Nanobody variants against Campylobacterota holo-[acyl-carrier-protein] synthase

Target, holo-[acyl-carrier-protein] synthase from Campylobacterota (possibly a single domain): MIGIDIIKISRMGALLERFGSKAMGRFLSKDEIELVKNHKTASGFWAAKEACSKALGVGIGAECGFHDITIFKSSNGAPNIRLSQKIVKEFNVKSISLSITHDGEYAIAVVTIESTAANKI

Starting nanobody, numbered sequentially rather than by an antibody scheme: QLQLVESGGGLVQAGGSLRLSCTASGSTLEMGWFRQGPGKEREFVASIDSDNGDTYYVDSVKGRFTISRDNAKNTLYLQMNSLKSEDTAVYYCAAIYRYGSQPQFHWGKGTRVTVSS

Predicted structure:
Amino acid sequence: MIGIDIIKISRMGALLERFGSKAMGRFLSKDEIELVKNHKTASGFWAAKEACSKALGVGIGAECGFHDITIFKSSNGAPNIRLSQKIVKEFNVKSISLSITHDGEYAIAVVTIESTAANKI
Amino acid sequence: QLQLVESGGGLVQAGGSLRLSCTASGSTLEMGWFRQGPGKEREFVASIDSDNGDTYYVDSVKGRFTISRDNAKNTLYLQMNSLKSEDTAVYYCAAIYRYGSQPQFHWGKGTRVTVSS
């Protein structure tokens, strides 16, 4: 399963300039916020969580919220992604992978999810 | 598209109270109040975190203003007590929301508050 999302960085910038950096708590944990260097990074993290929810086939909402998805740095410094145990169990997730890139005015994220064929009967 | 509808502004004597309301047409991630006094730039007043209810205030209103939210009604409130002439401003509701997988920001039209001595 694959999901992709694209974010216009200036939209994130305008939001954070007006409400302050604490507004990142609406879609990021405190630990994730410590990883954010600028509005470009924040946009990438938003895109990653949107892409993840699309890969699950549900989008951000009641089934999978922003706080069910966590971005972290791996030991080599690359961004990585994990899901809450609720989501892992519900969707039978075996593995998840993330790539984030930025170019010009945009941040783009791609998420792939390996799952077993789940019977939700 | 999100719509923000403000109400509750008016004329009040110094030391008096007013309650502002703002109803959002859909779900929001965060809501807050800003104000613009005569000849001044628009400034932050207060905001509330929709998940944990944490509140944030500009120093000049701490202890006098209380922000609250009714999540079921998508309605934001600002209880303004012990009003001073310096609180005279147009008060704007503002929101952060998700639309089309994008973070979005929106202003209300504003409601006027006049504090007379």

All structures and outcomes described here were predicted by a model, and none was measured in an experiment.

Design 1. The edit E30F replaced a binder glutamate that lay against target F19 and R26. The design ranked higher than the start and became the parent sequence. F30 touched target F19, K22 and A23, and binder P103 gained contact with target L15. An aromatic ring probably suited the nonpolar surface around F19 better than a carboxylate did.

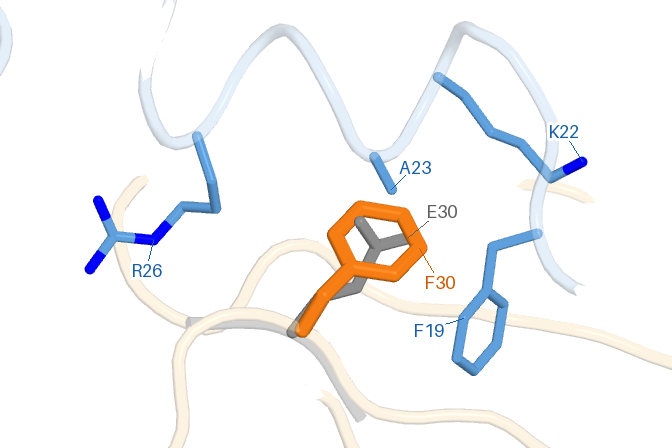
E30F with target F19, K22, A23 and R26, showing the old side chain in gray, the new one in orange and target residues in blue. Each close-up shows one of several predicted models, with close polar atoms joined by dashes; some don't hold up in repeat predictions, and the text doesn't count them.

Design 2. Q104Y changed a glutamine that only grazed target R11. The modelled interface improved, and the edit was kept. Y104 rested against R11, while binder S101 gained a hydrogen bond to target E50. The ring likely offered the arginine a broader surface to lie on.

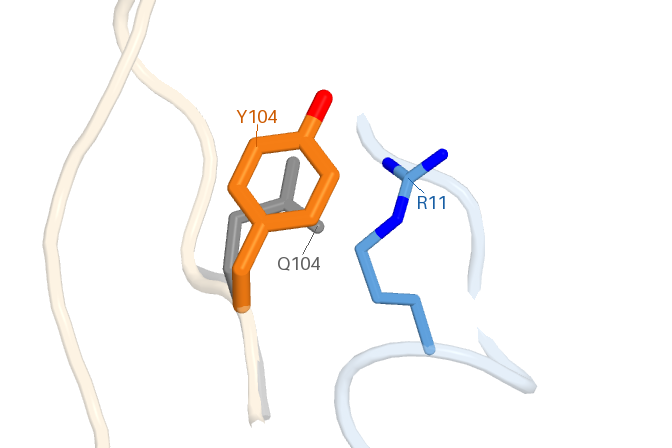
Q104Y beside target R11.

Design 3. S101G removed the side chain of a serine that touched and hydrogen-bonded to target E50, and whose backbone bonded to target W46. The ranking hardly moved, so S101 stayed. Glycine retained only the backbone hydrogen bond, suggesting that the hydroxyl added little.

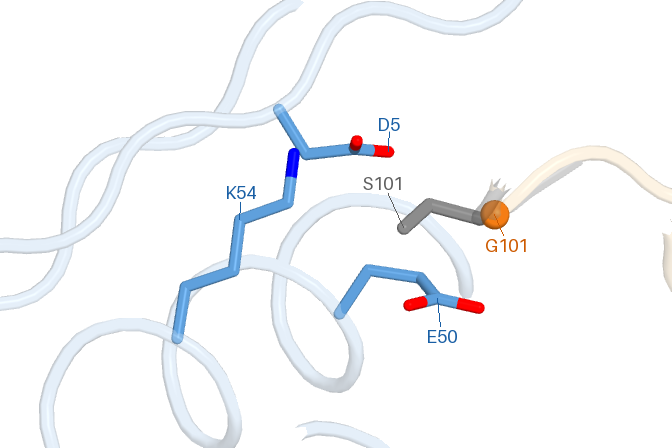
S101G with target D5, E50 and K54.

Design 4. R98S and F105L were made together. Binder R98 had formed a salt bridge with target E50 and lain against W46, I60 and F66, while binder F105 had covered target L15, R18 and F19. The pair came out behind in the prediction and was dropped. L105 kept the same partners, but S98 reached only W46. Losing the arginine's charge and length was a plausible cause, although neither edit was tested alone.

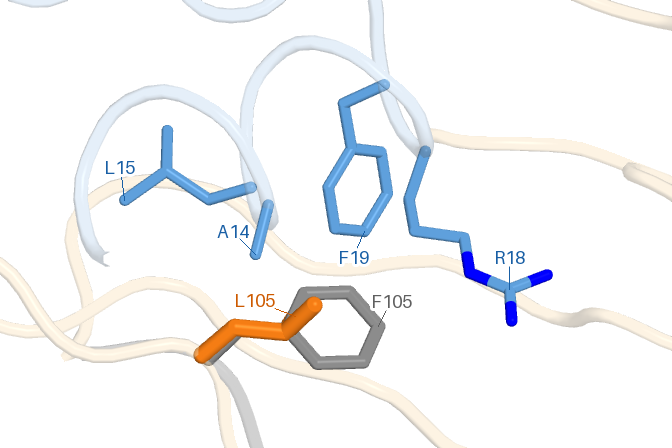
F105L with target A14, L15, R18 and F19.

Design 5. S47H enlarged a serine next to target F19, and R98G removed the side chain that spanned target W46, E50, I60 and F66. This design ranked far lower and was set aside. The model could not place the binder reliably. Crowding by histidine, loss of the salt bridge or a looser loop could each have contributed.

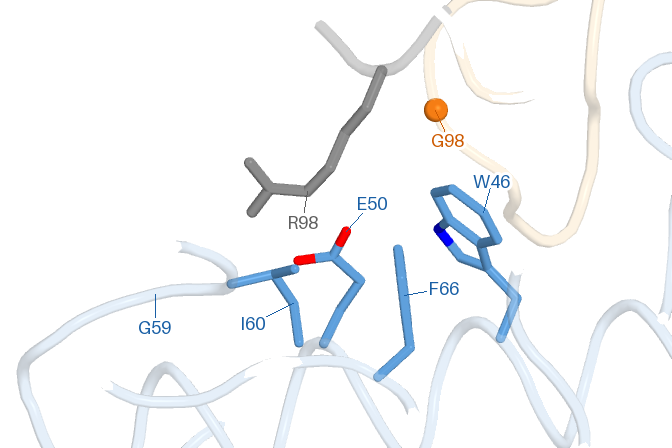
R98G, overlaid on the parent's pose, with target W46, E50, G59, I60 and F66.

Design 6. Y99R exchanged a tyrosine that had no consistent contact with the target. The result ranked level with the parent sequence, which was retained. Arginine found no regular partner either, probably explaining why the added charge mattered so little.

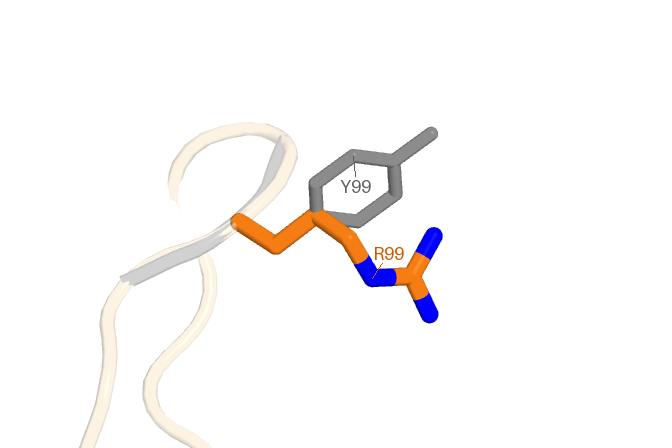
Y99R, with no target residue near enough to draw.

Design 7. D49L and Q102L replaced two polar residues. Binder D49 had brushed target G25 and R26, and binder Q102 had hydrogen-bonded to target R11 and the backbone of I6. A large predicted loss followed, and neither edit was kept. No dependable pose emerged. Leucine side chains cannot form hydrogen bonds, which may have mattered, but the two effects could not be separated.

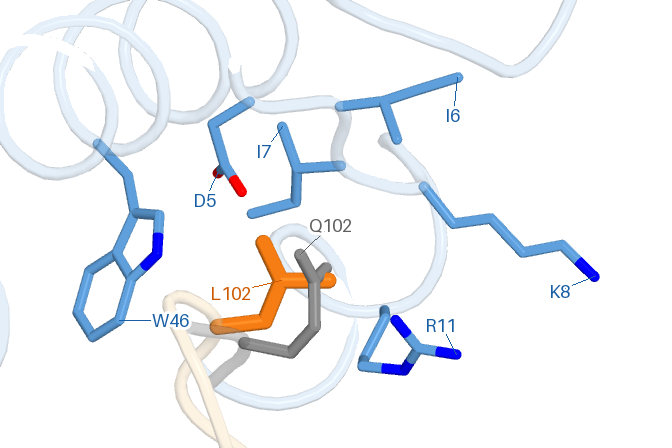
Q102L, overlaid on the parent's pose, with target D5, I6, I7, K8, R11 and W46.

Design 8. P103M altered a proline seated against target I7, L15 and W46, while F105W enlarged the ring on target L15, R18 and F19. The design ranked far worse and was discarded. Both residues kept their partners; M103 added target M12 and a backbone hydrogen bond to R11, and W105 added target A14. Binder D51 gained a salt bridge to target R26, but binder L29 lost its packing on that arginine and binder F30 left target K22 and A23. The extra bulk, or the loss of proline's rigidity, may have disturbed the wider fit.

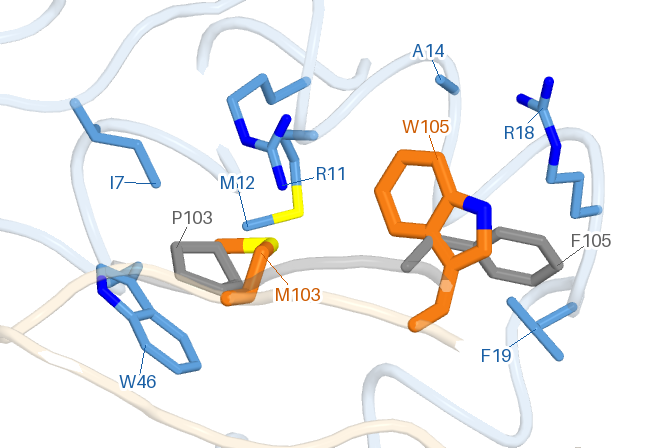
P103M and F105W with target I7, R11, M12, A14, R18, F19 and W46.

Design 9. S50T and Y99R changed two residues that lacked any persistent target contact. The combination came out ahead in the prediction, and both edits entered the parent sequence. T50 just reached target R26, R99 still had no partner, and binder A94 eased away from target F19. Since Y99R alone had been neutral, S50T or the pairing was probably responsible, though such slight contact did not explain the gain.

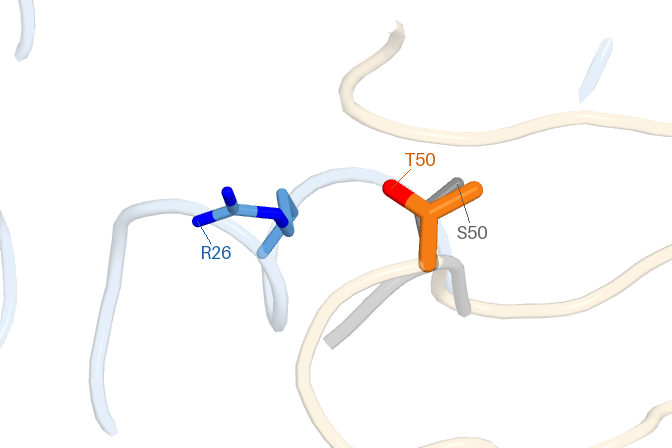
S50T beside target R26.

Design 10. F30S and F105L replaced two rings, the first on target F19, K22 and A23 and the second on L15, R18 and F19. The modelled interface deteriorated, so both rings stayed. L105 held its contacts, whereas S30 only skimmed target F19 and R26. Among other shifts, binder L29 lost a backbone hydrogen bond to R26, and binder D51 traded packing on that arginine for a salt bridge. Poorer coverage at position 30 was a likely cause, but a cost from F105L could not be excluded.

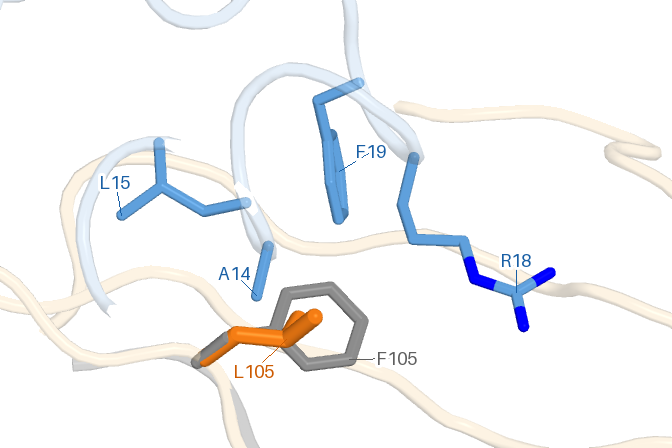
F105L among target A14, L15, R18 and F19.

Design 11. D49T removed an aspartate that, in the current parent sequence, formed a salt bridge with target R26. It ranked much lower and was not carried forward. The binder took a different pose, in which T49 had no stable contact. The charge pair may therefore have helped set the binder's orientation.

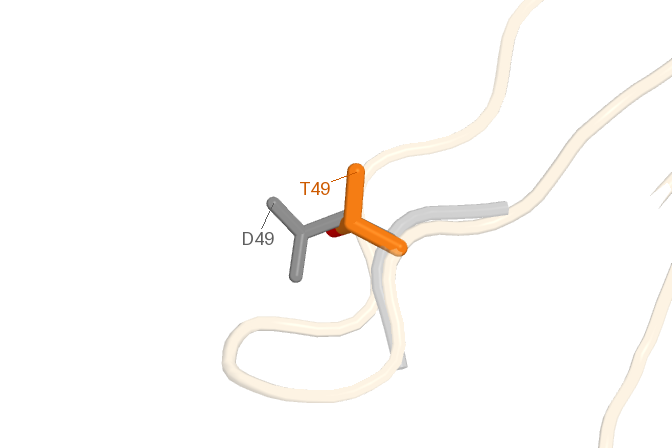
D49T, with the parent binder overlaid on the new pose and no target residue near enough to draw.

Design 12. Q102E put a charge on the side chain that hydrogen-bonded to target D5, R11 and the I6 backbone. The prediction was essentially unchanged, and Q102 remained. E102 exchanged those bonds for a salt bridge with R11. Binder S101 switched its hydrogen bonding from target E50 to D5 and K54, and binder R98 bonded to the backbone of target I60. One polar network apparently compensated for the other.

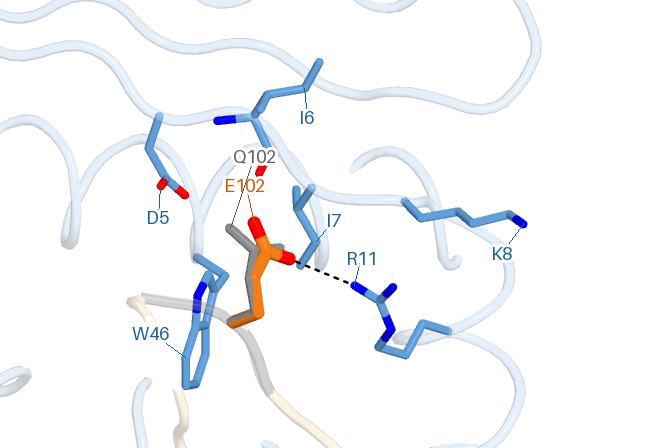
Q102E with target D5, I6, I7, K8, R11 and W46.

Design 13. A94D introduced an acid where alanine lightly touched target F19. The design fell far behind in the prediction and was dropped. D94 met F19 and formed a salt bridge with target R18, but binder R42 now lay near that same positive charge, and binder S47 lost contact with F19. Burying a carboxylate beside the ring probably cost more than the salt bridge returned.

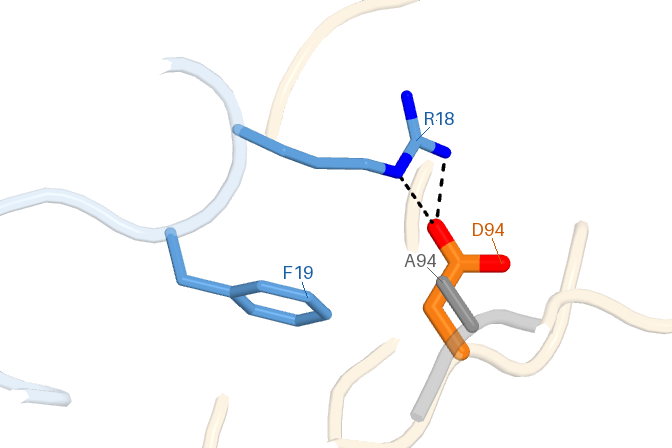
A94D with target R18 and F19.

Design 14. P103Y substituted tyrosine for the proline nestled among target I7, L15 and W46. The predicted loss was large, and proline was retained. The binder's placement was too uncertain to assign contacts. As with the design containing P103M, the result suggested that this site preferred a compact residue that restrained the loop.

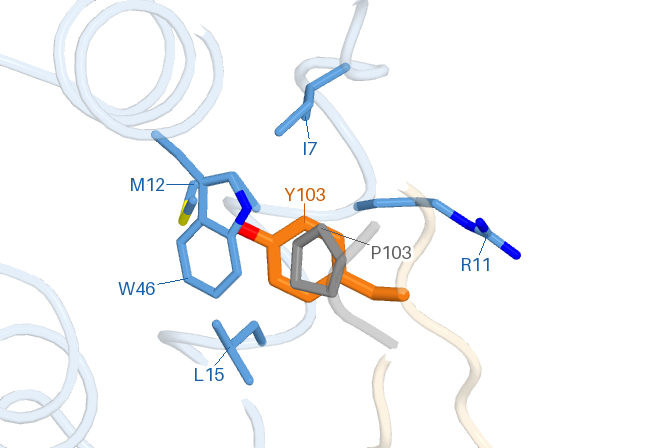
P103Y with target I7, R11, M12, L15 and W46.

Design 15. F30T exchanged the ring lying across target F19, K22 and A23 for a small branched side chain. It ranked worse, leaving the parent sequence unchanged. T30 touched only F19, and binder L29 again lost its backbone hydrogen bond to target R26. New contacts elsewhere, including a salt bridge from binder D51 to R26, did not compensate. Threonine was probably too short to cover this stretch of helix.

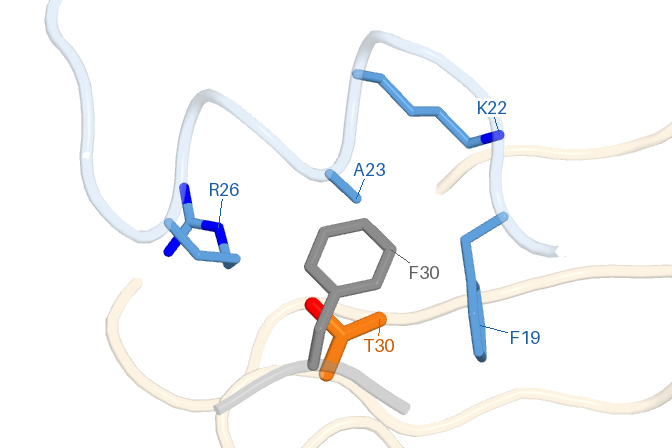
F30T with target F19, K22, A23 and R26.

Design 16. F105Q placed an amide where phenylalanine covered target L15, R18 and F19. This brought a predicted loss and was not kept. Q105 reached only F19, binder S47 lost its contact with that ring, and binder R42 approached the like-charged target R18. A polar side chain likely made a poorer cover for this largely hydrophobic patch.

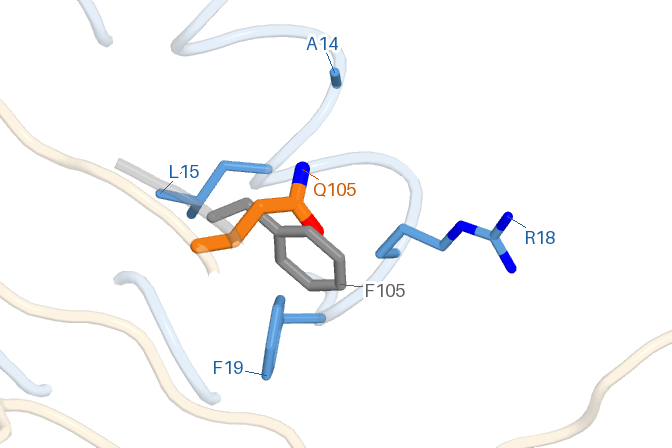
F105Q with target A14, L15, R18 and F19.

Design 17. A94V added two methyl groups to the alanine at the edge of target F19. The modelled interface deteriorated sharply, so alanine stayed. V94 pressed against F19, while binder S47 lost contact with it, just as with A94D. Because a charged and a nonpolar replacement behaved alike, limited space was the simplest shared explanation.

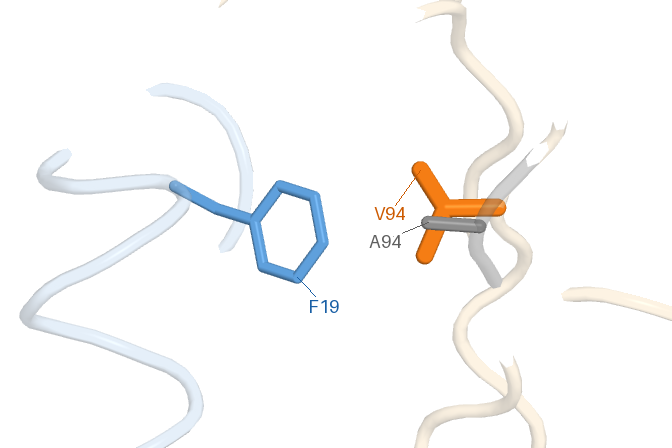
A94V beside target F19.

Design 18. F30A removed the ring on target F19, K22 and A23, and D51L replaced an aspartate resting against target R26. The pair ranked far lower and was rejected. Neither new residue kept a consistent target contact. The drop exceeded that of F30T, perhaps because alanine covered even less or because an acid near R26 was also lost.

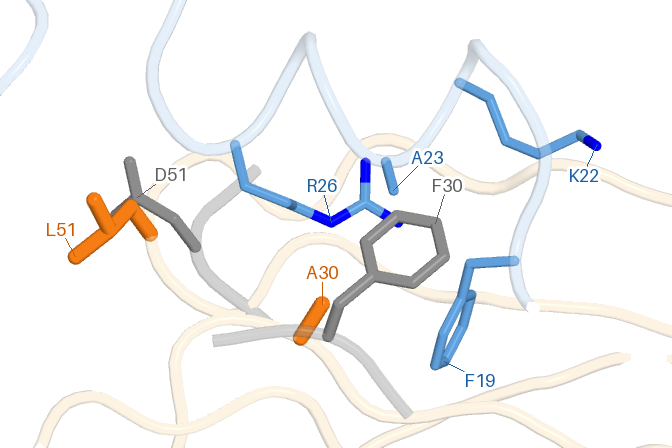
F30A and D51L with target F19, K22, A23 and R26.

Design 9 was the best overall, carrying E30F, S50T, Y99R and Q104Y. It ranked far higher than the start, and its interface was predicted with confidence.

Final sequence: QLQLVESGGGLVQAGGSLRLSCTASGSTLFMGWFRQGPGKEREFVASIDTDNGDTYYVDSVKGRFTISRDNAKNTLYLQMNSLKSEDTAVYYCAAIYRRGSQPYFHWGKGTRVTVSS

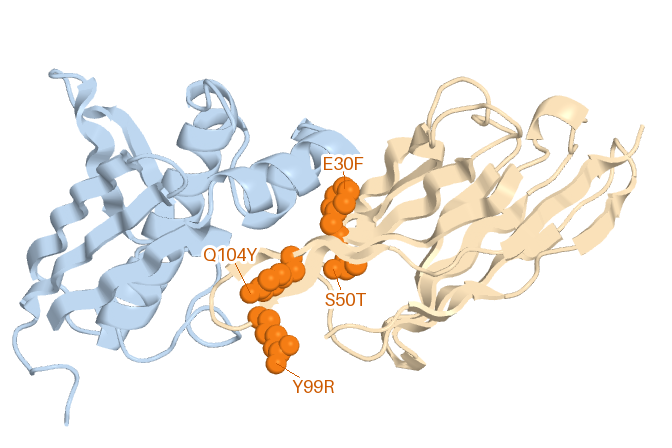
The final complex, with the target in pale blue, the binder in pale orange and side chains that differ from the start as orange spheres.

The predictions favored hydrophobic cover for the target's helical surface around L15, F19 and A23. Phenylalanines at binder positions 30 and 105 supplied it alongside F34 and I96, with a small alanine at 94 beside them. They also favored a compact proline at binder position 103 against target I7, L15 and W46, and a tyrosine at 104 against target R11.

Around this core, the preferred designs paired binder D49 with target R26, and the long side chain of binder R98 with target E50, W46, I60 and F66. Binder position 102 accepted glutamine or glutamate facing target R11, and positions 99 and 101 tolerated the edits tried. The predictions argued against small or polar residues at 30, a polar residue at 105, extra bulk at 94 or 103, and designs lacking the charge at 49 or 98.